# An antibody Fv against FAD assembly factor SdhE

The binder covers a surface of SdhE, from Pseudomonadota, made of helices and their adjoining loops. On one side, an arginine-rich stretch leads into a helix that mixes hydrophobic and acidic side chains. On the other lies a helix bearing aspartates and an asparagine.

Target sequence: MDERAVERLKWRSRRGLLELDIVFERYWKLNGGEMAAAEAKVLEALLLLPDNDLLDLVMGRARAKDAASAALVEKLKAV

Starting design: VH: EVQLLESGGGLVQPGGSLRLSCAASGFTLSNYAANWVRQAPGKGLEWVSSIGGRRSSPYYADSVKGRFTISRDNSKNTLYLQMNSLRAEDTAVYYCAGLSVKIASLVWGQGTTVTVSS VL: DIQMTQSPSSLSASVGDRVTITCRSSQRIRSRLNWYQQKPGKAPKLLIFVATILASGVPSRFRGSGSETDFTLTISGLQPEDSATYYCQQKYDYPRTFGGGTKVEIK

Structure prediction before any mutation:
């Protein structure tokens, strides 16, 4: 992954909701140095969601639309 | 140790202007959302303005829209609130508050007092 | 705007008591609710976010519940240092409105 592309995703993940920002900070600590292009595309799509919808996914209060998104959401919930 | 420190409050006549500053130390303010919250004497908390998050666009309470401007200077790790056309009802202690994932909480400053009086 | 109605406005209780403060939103806010503690002359302090999660360093005697429009803050085993005013704030939409506050006094 391009380092600039990863930094753009990190910036987009900062939502101003404390619980989301904590989850993404942990995610980047574990994953942000090396990231598969496929995972980056799924994350980019998730980051287009409204903040409240994204938080509901990460809290387990909503279900992802497809298998790739569901897999990434499970990873976010486990951090 | 994480801290926020407000300054710039004072006594001003109606129609006047003040600029409040909120300097962060021990954490980086520019990475996350930052807020101004005010409290009039003997009253509850009132949200004033927010900046940051994924959109970077600021938000304002209706009572201050068009008169107040939130901004920040990343090189100084400082949040600002420019207050113009001040009114008596703007009299309050003004707090800044910033998200810190470092401590997994919201960091608050001690507040700075703004008094708008004839 | 989402209105936040807190009750009671004040209460008086003894050390060791269990106290409950309620906060009701004018619409569903999907658990986007914070609780704050404010002691006289001091800045507020975050106690709970997302209705139920304790902020770092907050004693476990504080507990938040609720998910839609009715939220509670419970203090189990009230301590002298818990004398303060408590505020809820919704974080679902702008403006980020606060409740009117609940003053807790120790008898």
């Amino acid at each position: 992954m391009d380092e600039r592309a990863v930094e753009r995703l990190k910036w987009r993940s900062r939502r101003g909701l404390l619980e989301l920002d904590i989850v993404f900070e942990r995610y980047w600590k574990l994953n942000g140095g090396e990231m598969a292009a496929a995972e980056a595309k799924v994350l980019e799509a998730l980051l287009l969601l409204p903040d409240n919808d994204l938080l509901d996914l990460v809290m387990g209060r909503a279900r992802a639309k497809d298998a790739a998104s569901a897999a990434l959401v499970e990873k976010l919930k486990a951090v | 140790e994480v801290q926020l420190l407000e300054s710039g409050g004072g006594l001003v006549q109606p129609g006047g202007s003040l600029r409040l500053s909120c300097a962060a130390s021990g954490f980086t303010l520019s990475n996350y959302a930052a807020n101004w919250v005010r409290q009039a004497p003997g009253k509850g908390l009132e949200w004033v303005s927010s900046i940051g998050g994924r959109r970077s666009s600021p938000y304002y309470a209706d009572s201050v829209k068009g008169r107040f401007t939130i901004s920040r200077d990343n090189s100084k790790n400082t949040l600002y609130l420019q207050m113009n056309s001040l009114r008596a009802e703007d009299t309050a202690v003004y707090y800044c508050a910033g998200l810190s994932v470092k401590i997994a909480s919201l960091v608050w400053g001690q507040g700075t007092t703004v008094t708008v009086s004839s | 705007d989402i209105q936040m109605t807190q009750s009671p406005s004040s209460l008086s209780a003894s050390v060791g008591d269990r106290v409950t403060i309620t906060c009701r939103s004018s619409q569903r806010i999907r658990s986007r609710l914070n609780w704050y503690q404010q002691k006289p002359g001091k800045a507020p302090k975050l106690l709970i976010f997302v209705a139920t999660i304790l902020a770092s360093g907050v004693p476990s005697r504080f507990r938040g519940s609720g998910s839609e429009t009715d939220f509670t803050l419970t203090i189990s085993g009230l301590q002298p240092e818990d004398s303060a005013t408590y505020y809820c704030q919704q974080k679902y939409d702008y403006p980020r409105t606060f409740g009117g506050g609940t003053k807790v006094e120790i008898k």

All structures and binding outcomes here come from computation rather than measurement. Numbering is sequential along each chain shown and follows no antibody scheme. Binder residues are marked VH or VL, and unmarked residues belong to the target. Each variant is built on and compared with the baseline, the best design so far, which changes only when a variant improves on it.

## CDR-H3 and CDR-L1

Q: Does VH A104W, in CDR-H3, make the binder less effective at binding SdhE?

A: Yes, it is predicted to be less effective. VH Ala104 only grazes target Leu18 and Ile22, and the tryptophan variant has no reliable modelled pose. A broad, rigid ring may fit poorly beside this helix. Alanine stays.

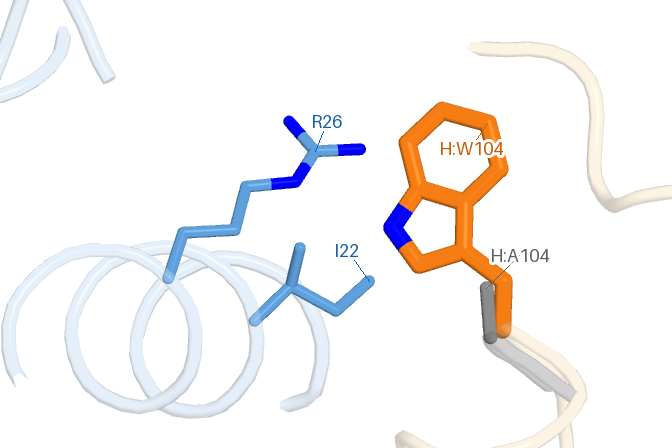
VH A104W is shown near target Ile22 and Arg26, with the old side chain gray, the new one orange and target residues blue. Each close-up shows one of several predicted models, with close polar atoms joined by dashes; the text follows the consensus of the predictions, so the two can differ.

Q: What is the expected outcome of VL R30L, in CDR-L1?

A: Binding is likely to be greatly impaired. VL Arg30 rests against target Asn52 and forms salt bridges with Asp53 and Asp56. With leucine, the binder cannot be placed with confidence. Losing a positive charge opposite these aspartates is the probable cause, and arginine is kept.

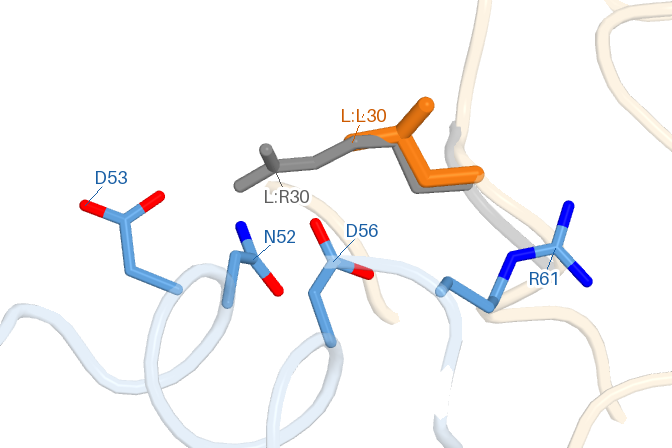
VL R30L is shown with target Asn52, Asp53, Asp56 and Arg61.

Q: Does VH L99D, in CDR-H3, reduce affinity for the target?

A: No, predicted affinity stays about the same. VH Leu99 lies against target Gly16 and Leu18. Aspartate keeps the Leu18 contact, loses Gly16 and brings its negative charge near Asp21, while VL Val50 gains a contact with target Leu55. That gain may offset the less suitable chemistry. The baseline keeps leucine.

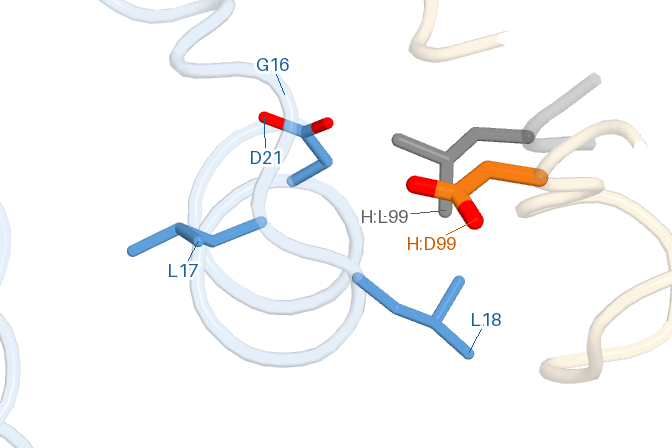
VH L99D is shown with target Gly16, Leu17, Leu18 and Asp21.

## CDR-H2

Q: Is the VH G52I variant expected to keep, gain or lose binding?

A: It is likely to gain binding. VH Gly52 makes no lasting contact with the target, whereas isoleucine packs against Arg15. Arginine has a hydrocarbon stem beneath its charged tip, so a nonpolar neighbour may usefully fill the space beside it. VH Ile52 joins the baseline.

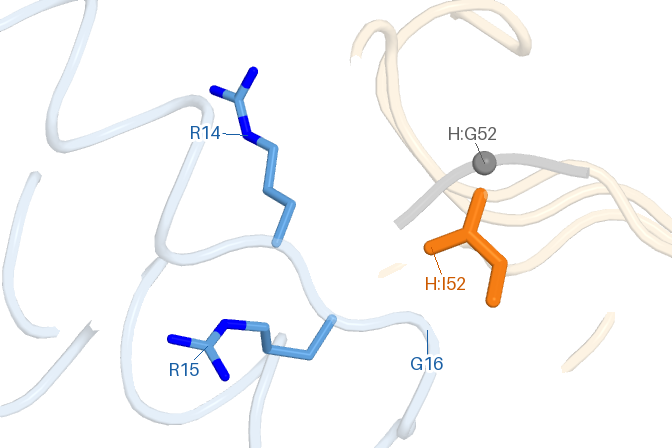
VH G52I is shown with target Arg14, Arg15 and Gly16.

## The VL loops and their VH partners

Q: Do VL R30S and VL R32Y, both in CDR-L1, make the binder less effective?

A: Yes, it is predicted to be far less effective. In the baseline, VL Arg30 pairs with target Asp53 and Asp56. VL Arg32 also pairs with Asp56, hydrogen-bonds to the backbone and side chain of Asn52, and lies against Asn52 and Leu55. The variant has no dependable pose. Neither replacement can form a salt bridge, which plausibly explains the loss, although this variant cannot apportion it. Both substitutions are dropped.

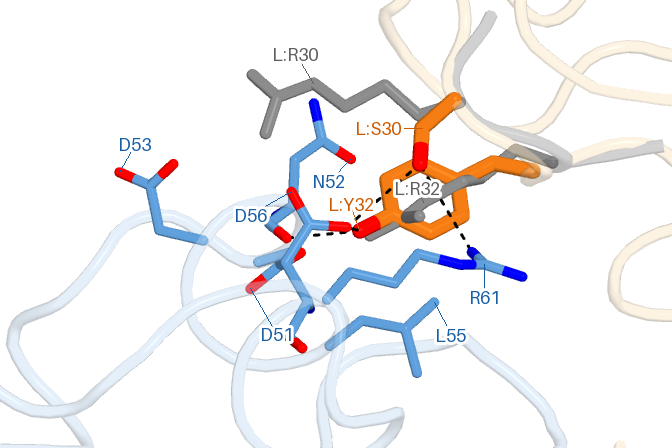
VL R30S and VL R32Y are shown with target Asn52, Asp53, Leu55 and Asp56.

Q: How are VH N31Q, in CDR-H1, and VL V50R, in CDR-L2, expected to fare together?

A: Binding is likely comparable to the baseline. VH Asn31 packs against target Arg14, which glutamine only brushes. VL Arg50 keeps valine's contacts with target Glu19 and Met59, but forms no salt bridge and sits near the positive Arg61. VL Ser31 loses its hydrogen bond to Arg61, while VL Arg32 is no longer close to that like charge. These effects may cancel, and neither substitution is carried forward.

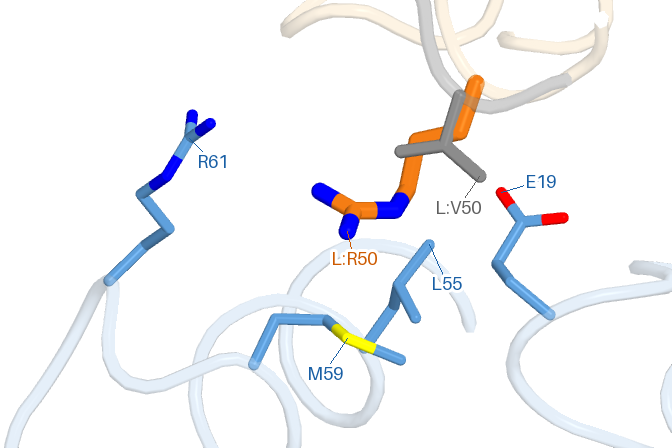
VL V50R is shown with target Glu19, Leu55, Met59 and Arg61.

Q: Does VH S105V, in CDR-H3, reduce affinity?

A: Yes, it reduces the computed affinity. VH Ser105 lightly touches target Leu18, whereas valine makes no consistent contact, and VH Leu99 loses its packing against Gly16. The contacts explain little, since VH L99D also loses Gly16 at no net cost. A branched side chain may alter the loop's shape. Serine remains.

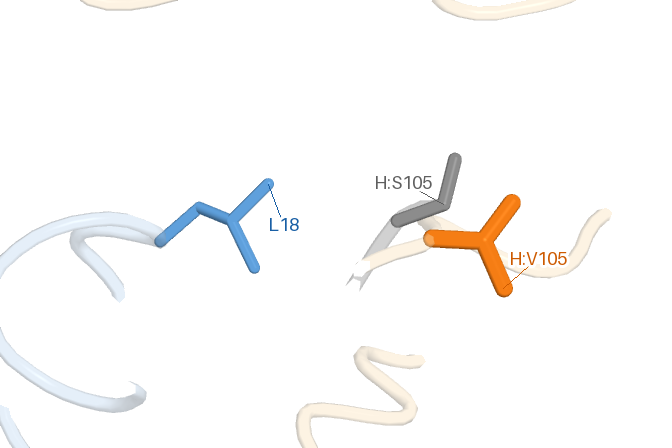
VH S105V is shown with target Leu18.

Q: Should VL R32Y alone keep, gain or lose binding?

A: It is likely to lose a great deal. VL Arg32 engages target Asn52, Leu55 and Asp56, and with tyrosine no trustworthy pose emerges, even though VL Arg30 is present. Arginine's reach, charge and hydrogen bonding apparently outweigh any repulsion from nearby target Arg61. The baseline is unchanged.

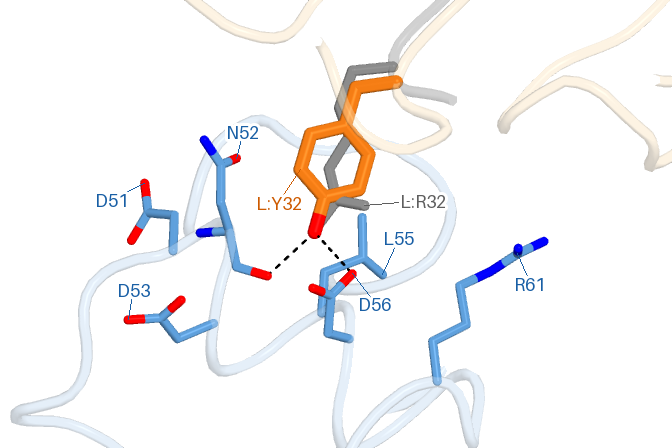
VL R32Y is shown with target Asn52, Leu55, Asp56 and Arg61.

Q: Does combining VH I52Y, in CDR-H2, with VL R32Y make the binder less effective?

A: Yes, modelled binding is far weaker. The variant replaces both the isoleucine against target Arg15 and the arginine that holds Asn52 and Asp56, and its pose is uncertain. VL R32Y causes a large loss by itself, so this shows only that VH Tyr52 does not rescue it. Neither is adopted.

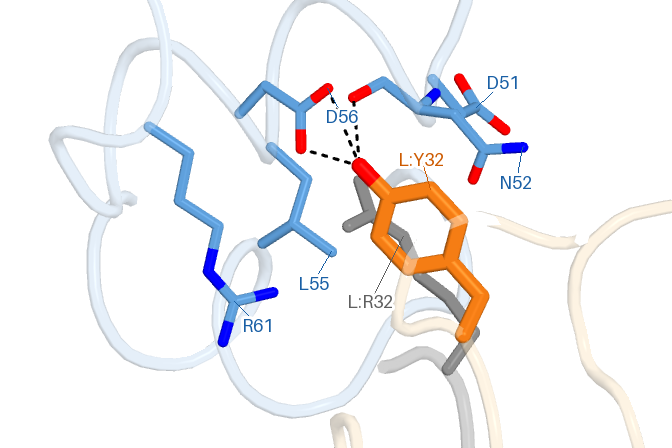
VL R32Y is shown with target Asp51, Asn52, Leu55, Asp56 and Arg61.

Q: What outcome is expected from VH A33Y, in CDR-H1, together with VL R30E?

A: Binding is likely to be severely impaired. In the baseline, VH Ala33 just reaches target Gly16, and VL Arg30 pairs with Asp53 and Asp56. The variant cannot be reliably positioned. Glutamate would be expected to repel those aspartates, and tyrosine might crowd Gly16, but their effects are not separated. Both are discarded.

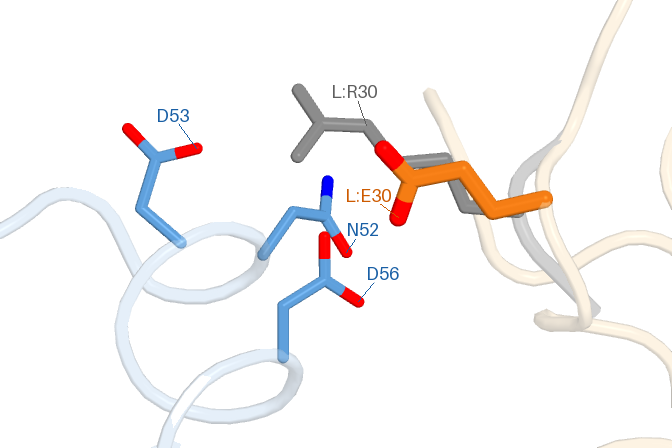
VL R30E is shown with target Asn52, Asp53 and Asp56, with the variant laid onto the earlier design's pose.

## CDR-H3, CDR-H2 and CDR-L3

Q: Do VH A104R and VH L106I, both in CDR-H3, reduce affinity?

A: No, together they raise the predicted affinity. Where VH Ala104 only skims target Leu18 and Ile22, arginine packs against Ile22, despite lying near the positive Arg26. Its flexible stem may settle where the rigid tryptophan cannot. VH position 106 makes no steady contact before or after, but it could shape the loop, so the gain belongs to the pair. Both enter the baseline.

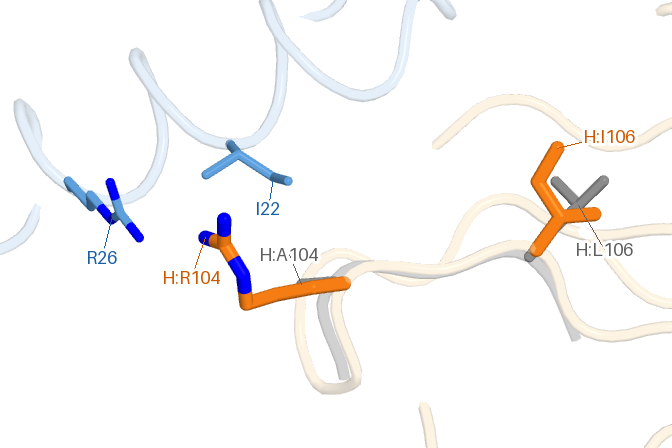
VH A104R and VH L106I are shown with target Ile22 and Arg26.

Q: Is VH I52Y with VL Y92R, in CDR-L3, expected to keep, gain or lose binding?

A: It is likely to lose binding by a wide margin. VH Tyr52 contacts target Gly16 in place of isoleucine's partner, Arg15. VL Arg92 retains the backbone hydrogen bond to target Asn52 but loses tyrosine's packing against it. Either loss of packing could matter, and neither substitution is kept.

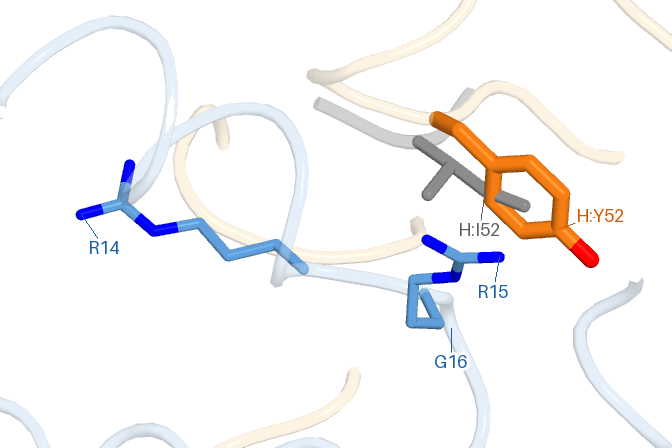
VH I52Y is shown with target Arg14, Arg15 and Gly16.

Q: Does VH V101P, in CDR-H3, make the binder less effective?

A: No, it is predicted to be more effective. Proline sits against target Asp21, Ile22 and Glu25, just as valine does, while VL Ile53 gains a contact with Glu19. The local contacts do not explain the improvement, though proline restricts the backbone and may hold the loop in a suitable shape. VH Pro101 is carried forward.

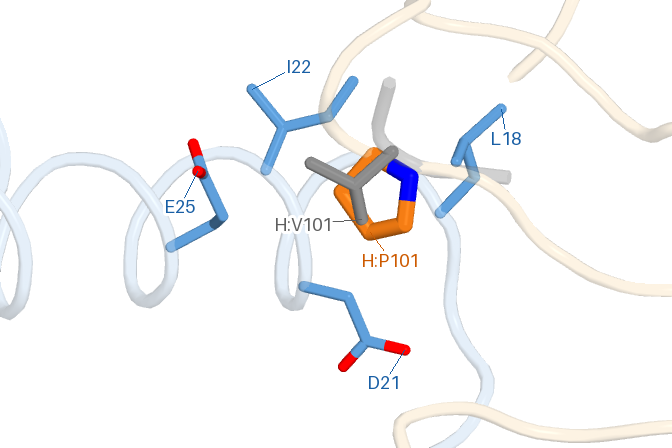
VH V101P is shown with target Leu18, Asp21, Ile22 and Glu25.

## CDR-H2 and CDR-L2

Q: What is the expected outcome of VH R54Y, in CDR-H2, with VL I53R, in CDR-L2?

A: Binding is likely improved. In this baseline VH Arg54 contacts only target Trp11, whereas tyrosine lies against Trp11, Arg12 and Arg15. A neutral aromatic ring plausibly suits that positive patch better than another arginine. VL Arg53 keeps isoleucine's contact with target Glu19 and adds a salt bridge to it. Elsewhere, VH Arg55 now pairs with target Asp51, and VH Leu99 reaches Leu17. Neither substitution is tested alone, and both join the baseline.

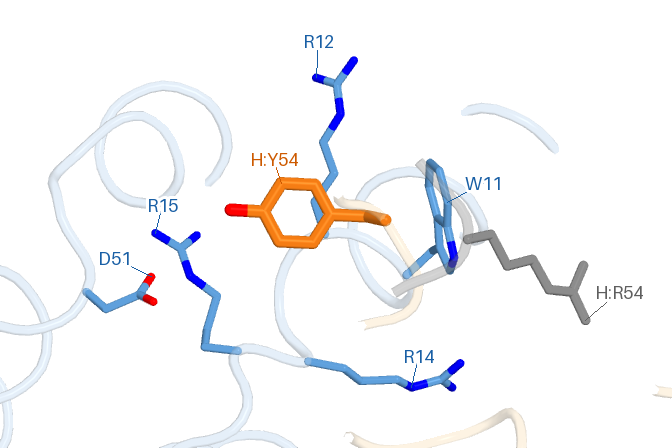
VH R54Y is shown with target Trp11, Arg12, Arg15 and Asp51, with the old binder laid onto the new pose.

## CDR-H3 and CDR-L3

Q: Does VH K102S, in CDR-H3, reduce affinity?

A: No, computed affinity is about the same. VH Lys102 packs against target Glu25 without a salt bridge, and serine trades that contact for a backbone hydrogen bond to the same residue. The positive charge seems dispensable here, but with no gain, lysine stays.

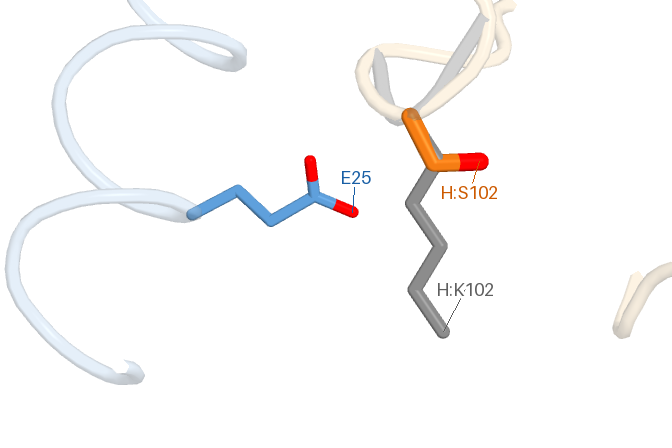
VH K102S is shown with target Glu25.

Q: Should VL Y92M, in CDR-L3, keep, gain or lose binding?

A: It is likely to keep it. Methionine preserves both the backbone hydrogen bond to target Asn52 and the packing against it, which suggests that an aromatic ring is not required. The baseline retains tyrosine.

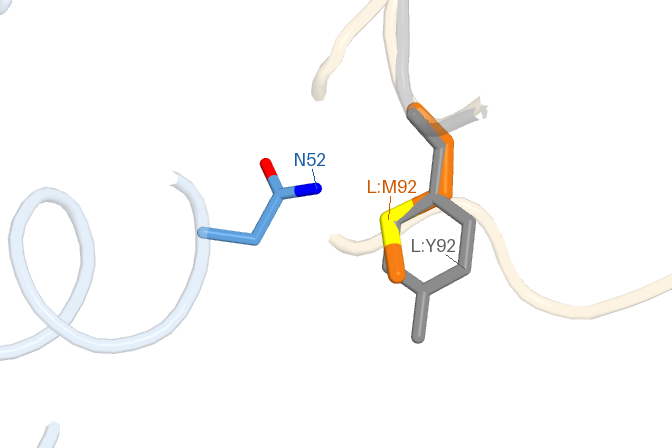
VL Y92M is shown with target Asn52.

## The whole interface

The best design carries VH G52I, R54Y, V101P, A104R and L106I, together with VL I53R. Its predicted binding is far better than that of the starting design, and its interface is modelled with confidence.

Final design: VH: EVQLLESGGGLVQPGGSLRLSCAASGFTLSNYAANWVRQAPGKGLEWVSSIIGYRSSPYYADSVKGRFTISRDNSKNTLYLQMNSLRAEDTAVYYCAGLSPKIRSIVWGQGTTVTVSS VL: DIQMTQSPSSLSASVGDRVTITCRSSQRIRSRLNWYQQKPGKAPKLLIFVATRLASGVPSRFRGSGSETDFTLTISGLQPEDSATYYCQQKYDYPRTFGGGTKVEIK

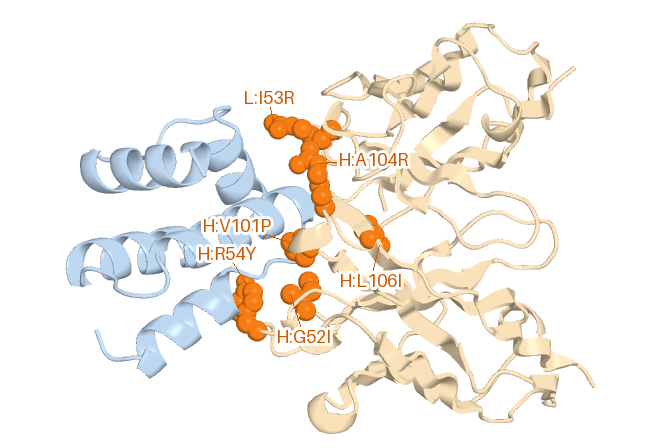
The final complex is shown with the target pale blue, the binder pale orange and the side chains that differ from the start as orange spheres.

Opposite target Asn52, Asp53 and Asp56, the predictions favor arginines at VL positions 30 and 32, and every variant that replaces either fares far worse. At VL position 92 they accept tyrosine or methionine, both of which pack against Asn52.

Along the helix from Leu18 to Arg26, they favor nonpolar packing from VH Pro101 and a long, flexible side chain at VH position 104, where arginine is tested only alongside VH Ile106. VH Leu99, VL Phe49 and VL Val50 also line this helix. Over Trp11 to Arg15, they favor uncharged packing from an aliphatic VH Ile52 and an aromatic VH Tyr54. The tyrosine is tested only with VL Arg53, which supplies a positive partner for Glu19.

The predictions argue against removing or reversing the charges of VL Arg30 and VL Arg32, and against tryptophan at VH position 104, valine at VH position 105, and VH Tyr52 combined with VL Arg92.